Q: The target is a bacterial nucleotidyltransferase domain-containing protein: MAAQMSGDFSGTNVIDQKFIDDVVERLVKIEPAKIILFGSYADGTAHADSDVDILVIKTSVGSKIKEMIAARKLLKGLKKPFDVIVTTIAEFEFYRNQVNSVHHAADKSGHLIYGR
The starting design is a 76-residue minibinder: SPLSKRIQKKLEEFLEEAKREGNLIMYAAFQSAVDIANITKEDIEELLEDEKDYIGERRKRNIAILRRILEILDEQ

Co-folded model of the target and the binder:
């Protein structure tokens, strides 16, 4: 089964599957294990100017800040403000149960758009 | 090079305060002691410039956080 799952992303105030495919195609260059779309575009509350919240889960990360900078550069040109968080599998497993974390938000209401 | 322990503690305290005010995205990038110890002014300046490409309330909050981090780094 493909790990990429679609929701209703069509329309002017939502992102569509072609946009999601483009995001994934760009972000695979930083070697993710998984990519999760979360936040307002995942829960259906987004507006046209809403941020696109992305969690990139990797097997290892040297510098989260440098990974985030690299990811943002790859997404330039898609004409949406992105908030990209880069984390490790170990951190995701630890924080996914902690309510006041982006990992928990991604786990509970996010959409897995890449990986298994 | 790694930051002094005094500066690391100030950054930790600031970032915990930012988290309590609902700034979870920026806090996640600096969540571990290793992440904080490896902060460089150059990386923060690059993030700051990237945030200025867009307009919005989250962008304003991120800019304010990044500027405060730069201020703390300058207290060396």
């Amino acid at each position: 089964m493909a790990a990429q799952m679609s929701g209703d992303f069509s329309g002017t105030n939502v992102i569509d599957q072609k946009f999601i495919d483009d995001v994934v195609e760009r972000l695979v260059k930083i070697e993710p294990a998984k990519i999760i779309l979360f936040g307002s575009y995942a829960d259906g509350t987004a507006h046209a100017d809403s941020d696109v919240d992305i969690l990139v889960i990797k097997t290892s990360v040297g510098s989260k800040i440098k990974e985030m900078i690299a990811a943002r550069k790859l997404l330039k040109g898609l004409k949406k403000p992105f908030d990209v968080i880069v984390t490790t599998i170990a951190e995701f497993e630890f924080y996914r149960n902690q309510v006041n974390s982006v990992h928990h938000a991604a786990d509970k209401s996010g959409h897995l758009i890449y990986g298994r | 090079s790694p930051l002094s322990k005094r500066i690391q503690k100030k950054l930790e305290e600031f970032l915990e305060e930012a988290k309590r005010e609902g700034n979870l995205i920026m806090y996640a990038a600096f969540q571990s002691a290793v992440d904080i110890a490896n902060i460089t002014k150059e990386d923060i300046e690059e993030l700051l410039e990237d945030e200025k490409d867009y307009i919005g309330e989250r962008r304003k909050r991120n800019i304010a956080i990044l500027r405060r981090i730069l201020e703390i780094l300058d207290e060396q």
What does the site look like?

A: A target helix presents hydrophobic Ile65, Met68 and Ile69 among basic Lys64, Lys66, Arg72 and Lys73. Target Asp51, Asp53 and Asp83 form an acidic patch near nonpolar Phe38, Ile85 and Val102. All structures and outcomes here are computed, not measured.

Q: Is binding diminished in the binder's Leu24→Met/Arg59→Val variant?

A: Yes, predicted binding is greatly diminished. Loop residue Leu24 originally touches target Asn100, while Arg59 in helix 5 pairs with target Asp51 and Asp83. Losing that charge may matter, but the variant cannot be placed reliably.

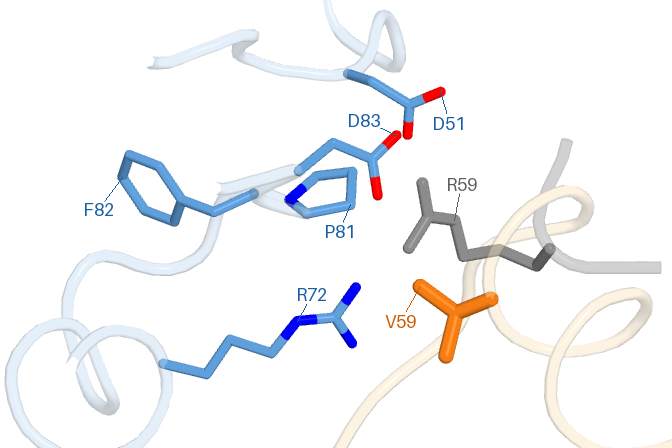
Arg59→Val overlaid on the earlier pose near target Asp51 and Asp83, with the old side chain gray, the new orange and target residues blue. Only one of the repeated predictions is pictured each time, with dashes for its possible hydrogen bonds; the text counts only contacts that most of the models share.

Q: What does Gln31→Ile/Asp43→Trp do to target engagement?

A: It is predicted to be much weaker. Loop position 31 still meets target Tyr95, but tryptophan in helix 4 forfeits the salt bridge to target Lys66, a plausible cost.

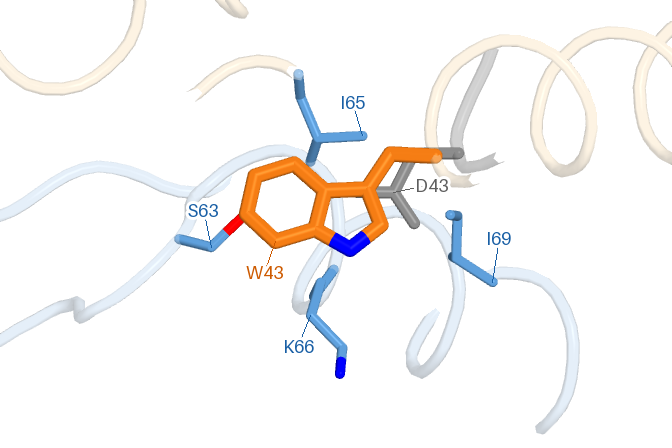
Asp43→Trp beside target Ile65, Lys66 and Ile69.

Q: Which way does binding move with Asp35→Asn/Arg59→Met?

A: Sharply downward, in the prediction. The mutations neutralize Asp35, in helix 3 against target Lys64, and Arg59 at the acidic patch. No dependable pose emerges to show new contacts.

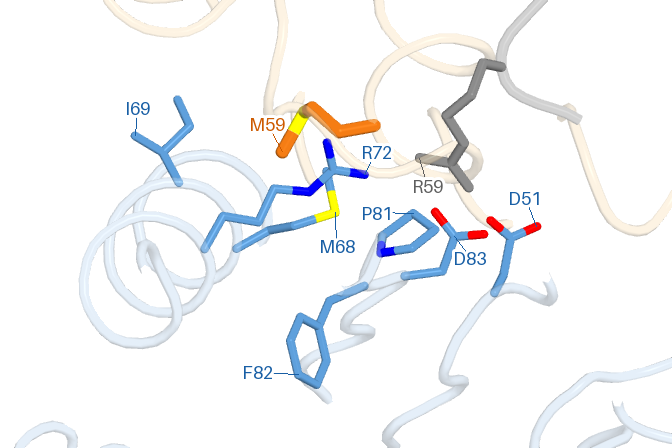
Arg59→Met overlaid on the earlier pose near target Asp51 and Asp83.

Q: Is Tyr54→Phe/Arg59→Met an improvement on the running best?

A: No, a predicted step backward. Phenylalanine preserves the loop's packing against target Lys80 and Pro81, whereas Met59 makes no lasting contact, which points to arginine's lost salt bridges.

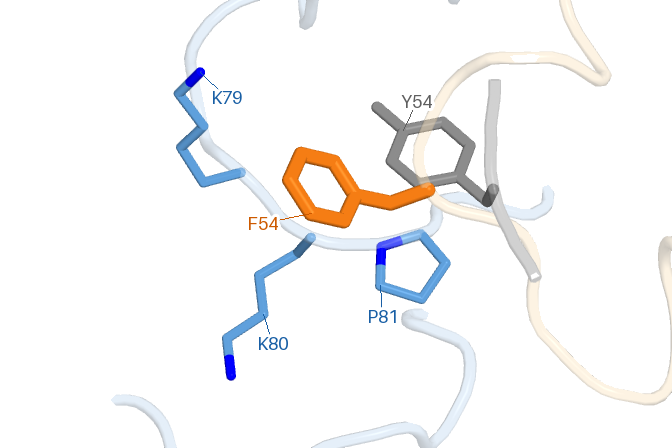
Tyr54→Phe beside target Lys79, Lys80 and Pro81.

Q: Is Phe30→Trp/Gln31→Leu likely to harm binding?

A: Yes, harm is expected. The binder shifts: loop residue 30 leaves target Ile65 for Lys64, Ile85, Thr87 and His103, while residue 31 leaves target Tyr95 for Ile65. The larger ring may not fit the original arrangement.

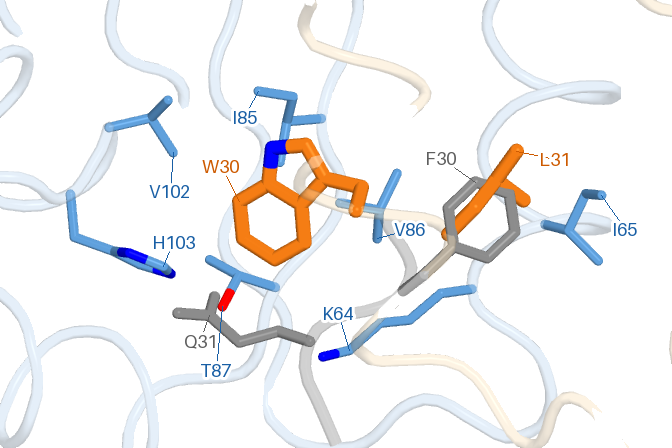
Phe30→Trp/Gln31→Leu among target Lys64, Ile65, Ile85 and His103.

Q: Does Ala29→Leu/Asp35→Asn/Glu46→Gly/Arg58→Lys diminish binding?

A: Yes, modelled binding falls steeply. Leu29 in helix 2 adds contact with target Ile65, and Asn35 stays against target Lys64. However, Gly46 loses the salt bridge to target Lys73 and may loosen helix 4, while Lys58 in helix 5 loses the one to target Asp53.

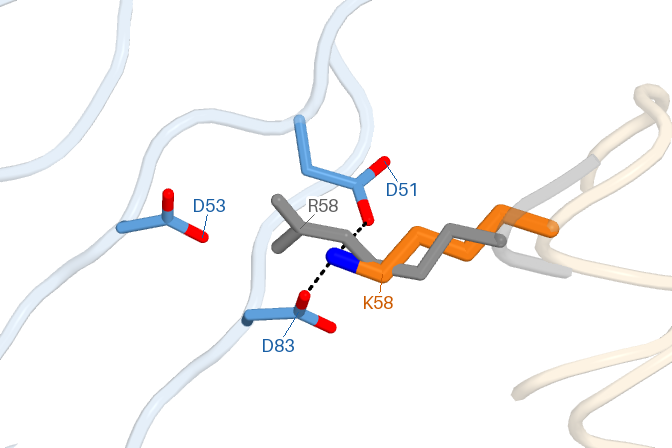
Arg58→Lys facing target Asp51, Asp53 and Asp83.

Q: Predict the consequence of Asp53→Glu/Ile55→Gly for engagement.

A: Stronger engagement is predicted, and this becomes the running best. Binder residue 53, in helix 4, pairs with target Lys76 either way, and loop residue 55 has no stable contact before or after. These contacts do not explain the gain.

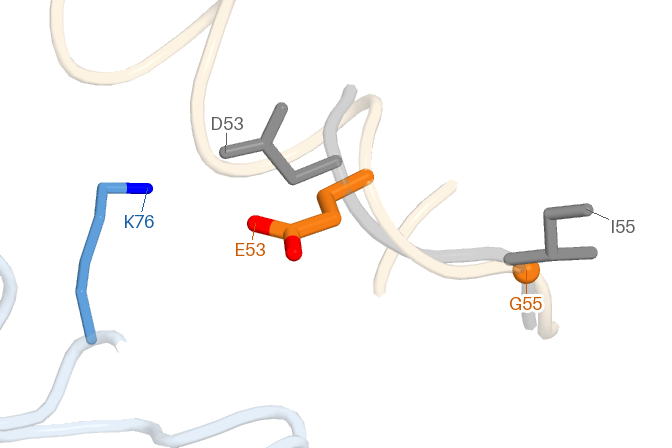
Binder Asp53→Glu/Ile55→Gly with target Lys76.

Q: In which direction does Leu47→Tyr/Arg58→Asn take binding?

A: Neither: predicted binding is about equal, so the running best stands. In helix 4, residue 47 keeps target Met68 but exchanges Ile69 and Arg72 for Ile65. Asn58 surrenders the salt bridges to the acidic patch. The binder shifts, and new hydrogen bonds to target Asn100 and Lys64 may compensate.

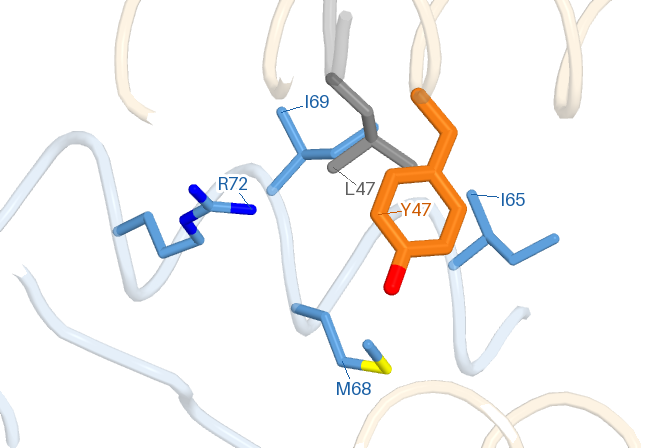
Leu47→Tyr among target Ile65, Met68, Ile69 and Arg72.

Q: Does Asp50→Gln/Arg59→Tyr improve on the running best?

A: No, it is predicted to be worse. Gln50 in helix 4 trades salt bridges with target Arg72 and Lys76 for a hydrogen bond to the target's Ile69 backbone. Tyr59 hydrogen-bonds to target Asp51, perhaps a poor substitute for arginine's charge.

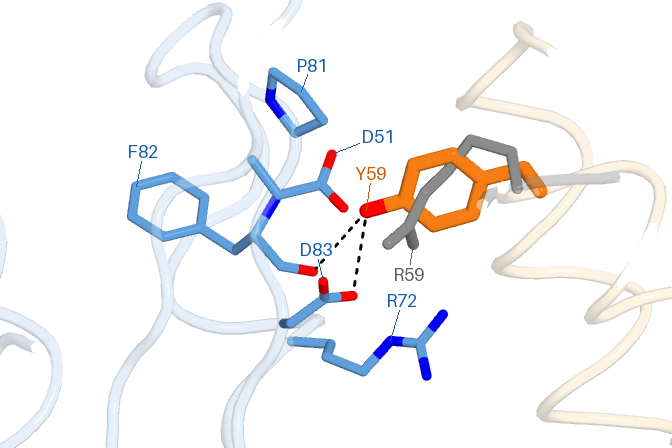
Arg59→Tyr near target Asp51, Pro81 and Asp83.

Q: Would Gln31→Ile/Asp35→Val/Glu51→Thr/Tyr54→Ser be harmful?

A: Yes, according to the prediction. Ile31 keeps target Tyr95, but Val35 loses a salt bridge to target Lys64, and Thr51 in helix 4 reduces one with target Arg72 to a hydrogen bond. Little Ser54 lets go of the target's Lys79–Pro81 loop. These costs cannot be separated.

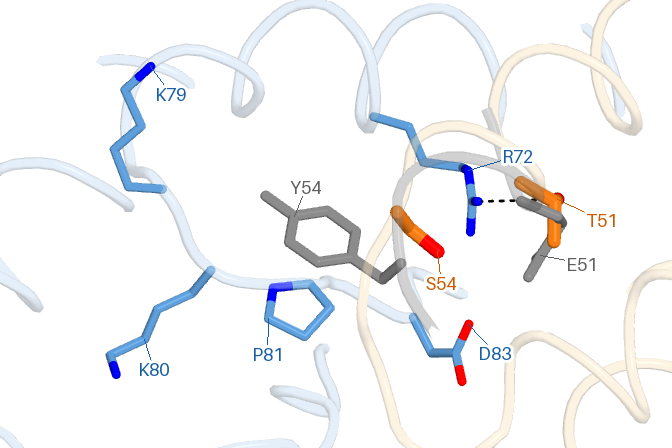
Tyr54→Ser/Glu51→Thr near target Arg72, Lys80 and Pro81.

Q: Is binding diminished with Glu46→Gln/Tyr54→Gln/Arg58→Tyr/Asn62→His?

A: Yes, computed binding declines. Gln46 loses its pairing with target Lys73, and Tyr58 only grazes the acidic patch, so lost charges may contribute. Gln54 slides toward target Phe82, while position 62 in helix 5 remains marginal.

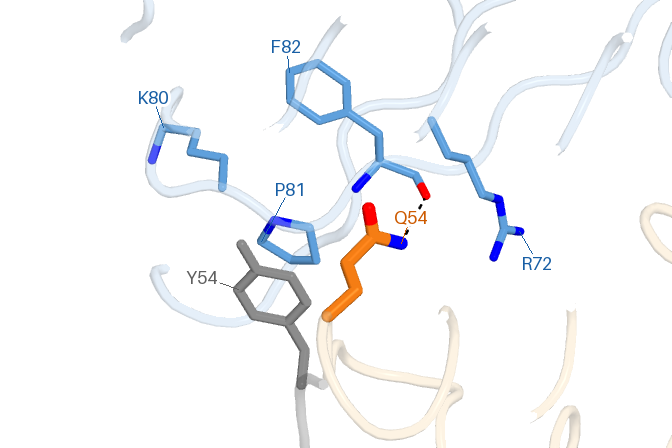
Tyr54→Gln near target Pro81 and Phe82, with the old binder overlaid on the new pose.

Q: What should Leu47→Ala/Glu51→Asp do to engagement?

A: Much weaker engagement is expected. Binder Asp51 still pairs with target Arg72, but Ala47 reaches only target Ile69, giving up Met68 and Arg72. Alanine seems too small for this surface.

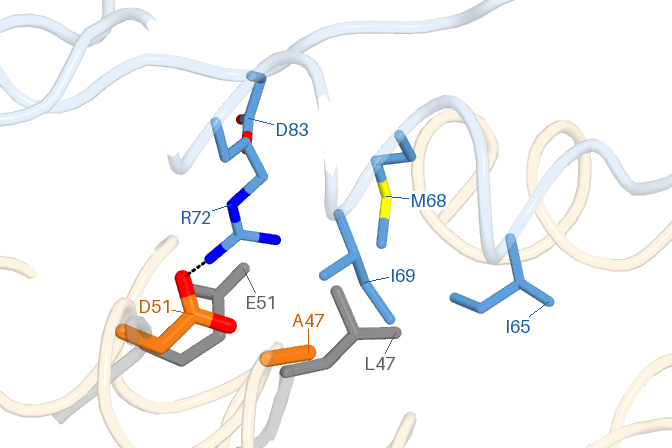
Leu47→Ala/Glu51→Asp facing target Met68, Ile69 and Arg72.

Q: Which way does Ala28→Gly/Glu51→Arg move binding?

A: Downward: predicted binding deteriorates. Gly28 in helix 2 loses most of its packing against target Ile85. Arg51 abandons the salt bridge to target Arg72, which may now repel it.

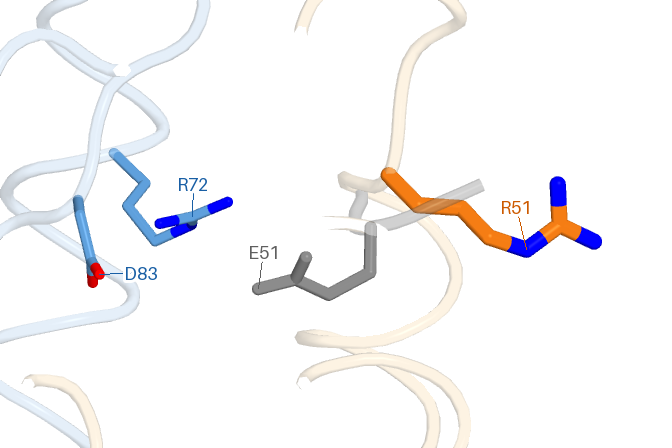
Glu51→Arg with target Arg72 and Asp83.

Q: Is Asp35→Gly/Leu47→Val/Glu51→Asn/Tyr54→Lys an improvement?

A: No, a large predicted step backward. Salt bridges to target Lys64 and Arg72 disappear, Val47 misses target Met68, and Lys54 retains only target Pro81. Both charge pairing and packing appear to suffer.

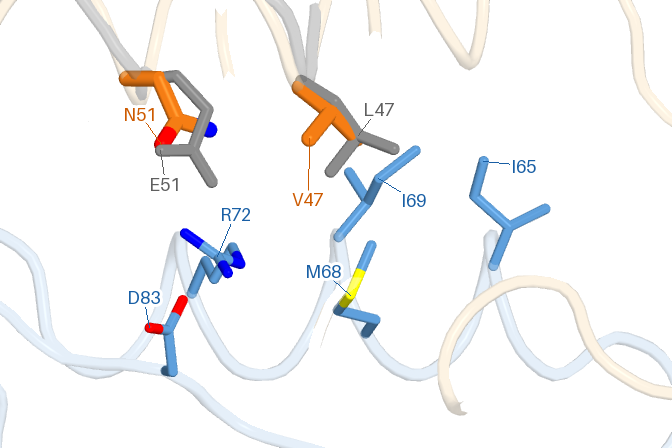
Leu47→Val/Glu51→Asn near target Met68, Ile69 and Arg72.

Q: Is Leu24→Met/Arg58→Trp likely to hurt?

A: Yes, the predicted harm is severe. Met24 moves from target Asn100 to Phe38 and Val102, while binder Ile25 loses its packing. Trp58 rests against target Asp51 without arginine's salt bridges. Either mutation could be responsible.

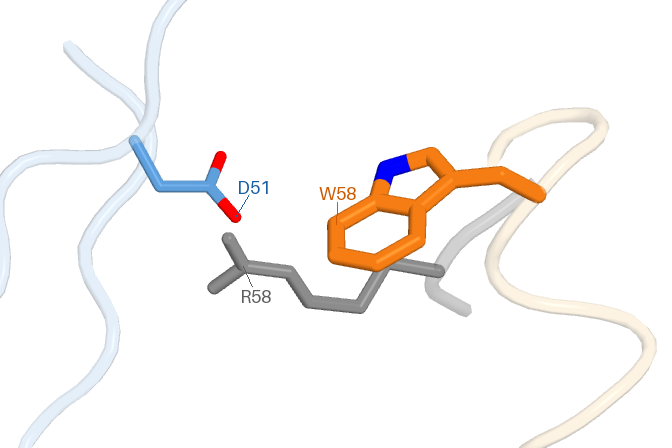
Arg58→Trp beside target Asp51, with the old binder overlaid on the new pose.

Q: Does Val34→Glu/Asn38→Glu/Leu47→Tyr/Asp50→Leu diminish binding?

A: No, predicted binding is enhanced, and all four mutations carry forward. Tyr47 spans target Ile65, Met68 and Ile69 and hydrogen-bonds to target Arg72. Leu50 gives up salt bridges but lies against target Ile69 and Arg72. The glutamates in helix 3 make little or no contact, so fuller hydrophobic coverage is a plausible explanation, though no mutation is isolated.

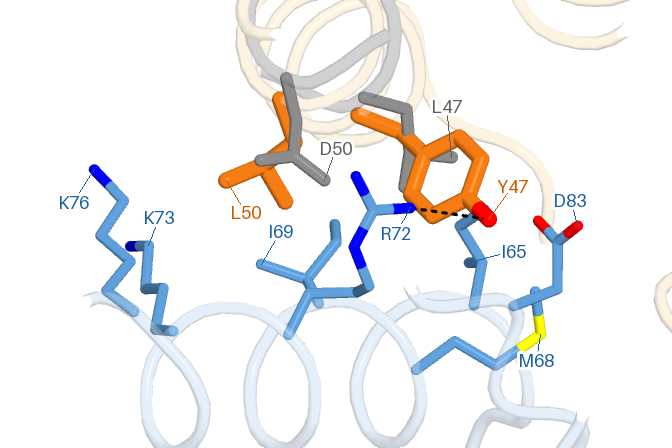
Leu47→Tyr/Asp50→Leu along target Ile65, Met68, Ile69 and Arg72.

Q: Predict the effect of Lys19→Arg/Ala28→Val/Phe30→Asp/Asp43→Glu.

A: Far weaker engagement is predicted. Asp30 gains a salt bridge to target Lys64 and Glu43 keeps the one to target Lys66, but the binder shifts. Arg19 in helix 1 loses a faint contact, and Val28 leaves target Ile85 and Val102, perhaps because its branched side chain fits poorly.

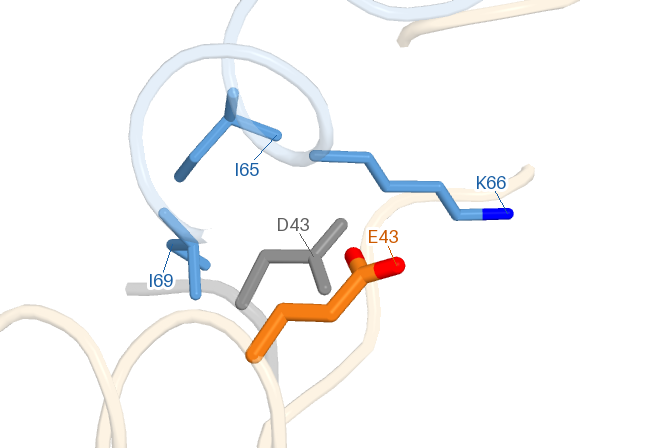
Asp43→Glu beside target Ile65, Lys66 and Ile69.

Q: Where does binding go with Leu24→Met/Ile25→Asn/Asp35→Val/Glu53→Leu?

A: Downward, as modelled. Asn25 in helix 2 swaps packing for hydrogen bonds to target Asp53 and Asp83. Meanwhile, Met24 only brushes target Val102, and Val35 and Leu53 lose salt bridges to target Lys64 and Lys76, possibly outweighing the new bonds.

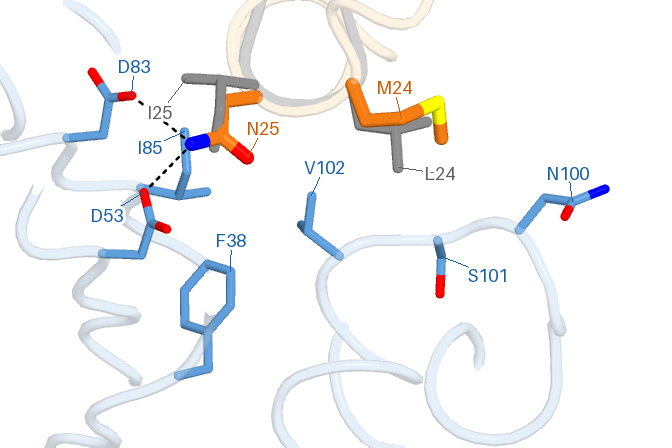
Ile25→Asn/Leu24→Met near target Asp53, Asp83 and Val102.

Q: Does Ile25→Asn/Glu51→Thr improve on the running best?

A: Yes, a predicted improvement, and both mutations are kept. Asn25 hydrogen-bonds to target Asp53 and Asp83, as isoleucine cannot, while nestling against target Phe38, Ile85 and Val102. Thr51 loses the salt bridge to target Arg72 but removes a negative charge near target Asp83. Each mutation also appears in a poorer variant, so context seems to matter.

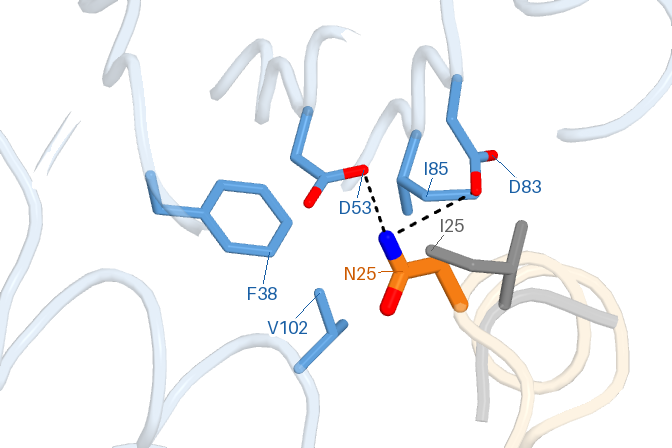
Ile25→Asn among target Phe38, Asp53, Asp83, Ile85 and Val102.

Q: Which design is best overall?

A: The one carrying Ile25→Asn/Val34→Glu/Asn38→Glu/Leu47→Tyr/Asp50→Leu/Glu51→Thr/Asp53→Glu/Ile55→Gly, with a confidently modelled interface and far better predicted binding than the start. Its sequence is: SPLSKRIQKKLEEFLEEAKREGNLNMYAAFQSAEDIAEITKEDIEEYLELTKEYGGERRKRNIAILRRILEILDEQ

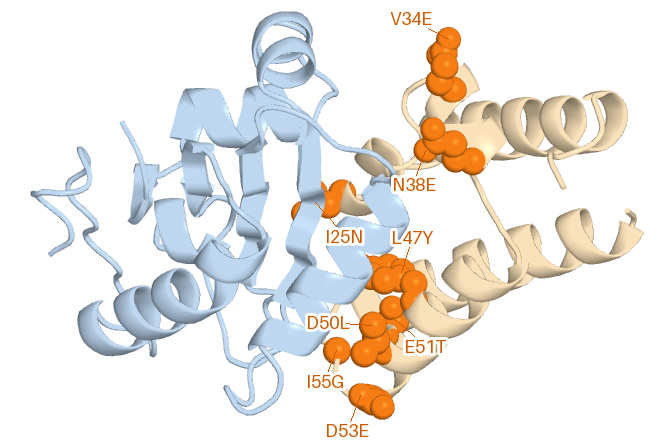
The final complex, with the target pale blue, the binder pale orange and mutated side chains as orange spheres.

Q: What does this target want from a binder?

A: The predictions favor large side chains, Tyr47 and Leu50, over the hydrophobic face of the target helix. Around them, binder acids at 35, 43, 46 and 53 meet target Lys64, Lys66, Lys73 and Lys76, and aromatic Tyr54 covers the target's Lys79–Pro81 loop. At the acidic patch they favor a hydrogen-bond donor, Asn25, and a positive charge, Arg58, although one variant loses that arginine at no net cost.

Since the mutations come in groups, the cautions are inferences. The predictions argue against shrinking binder residue 47, replacing Ala28, putting a positive charge at 51 or stripping the acids that face lysines. Every variant replacing binder Arg59 also fares worse, even though it holds no steady contact in the final model.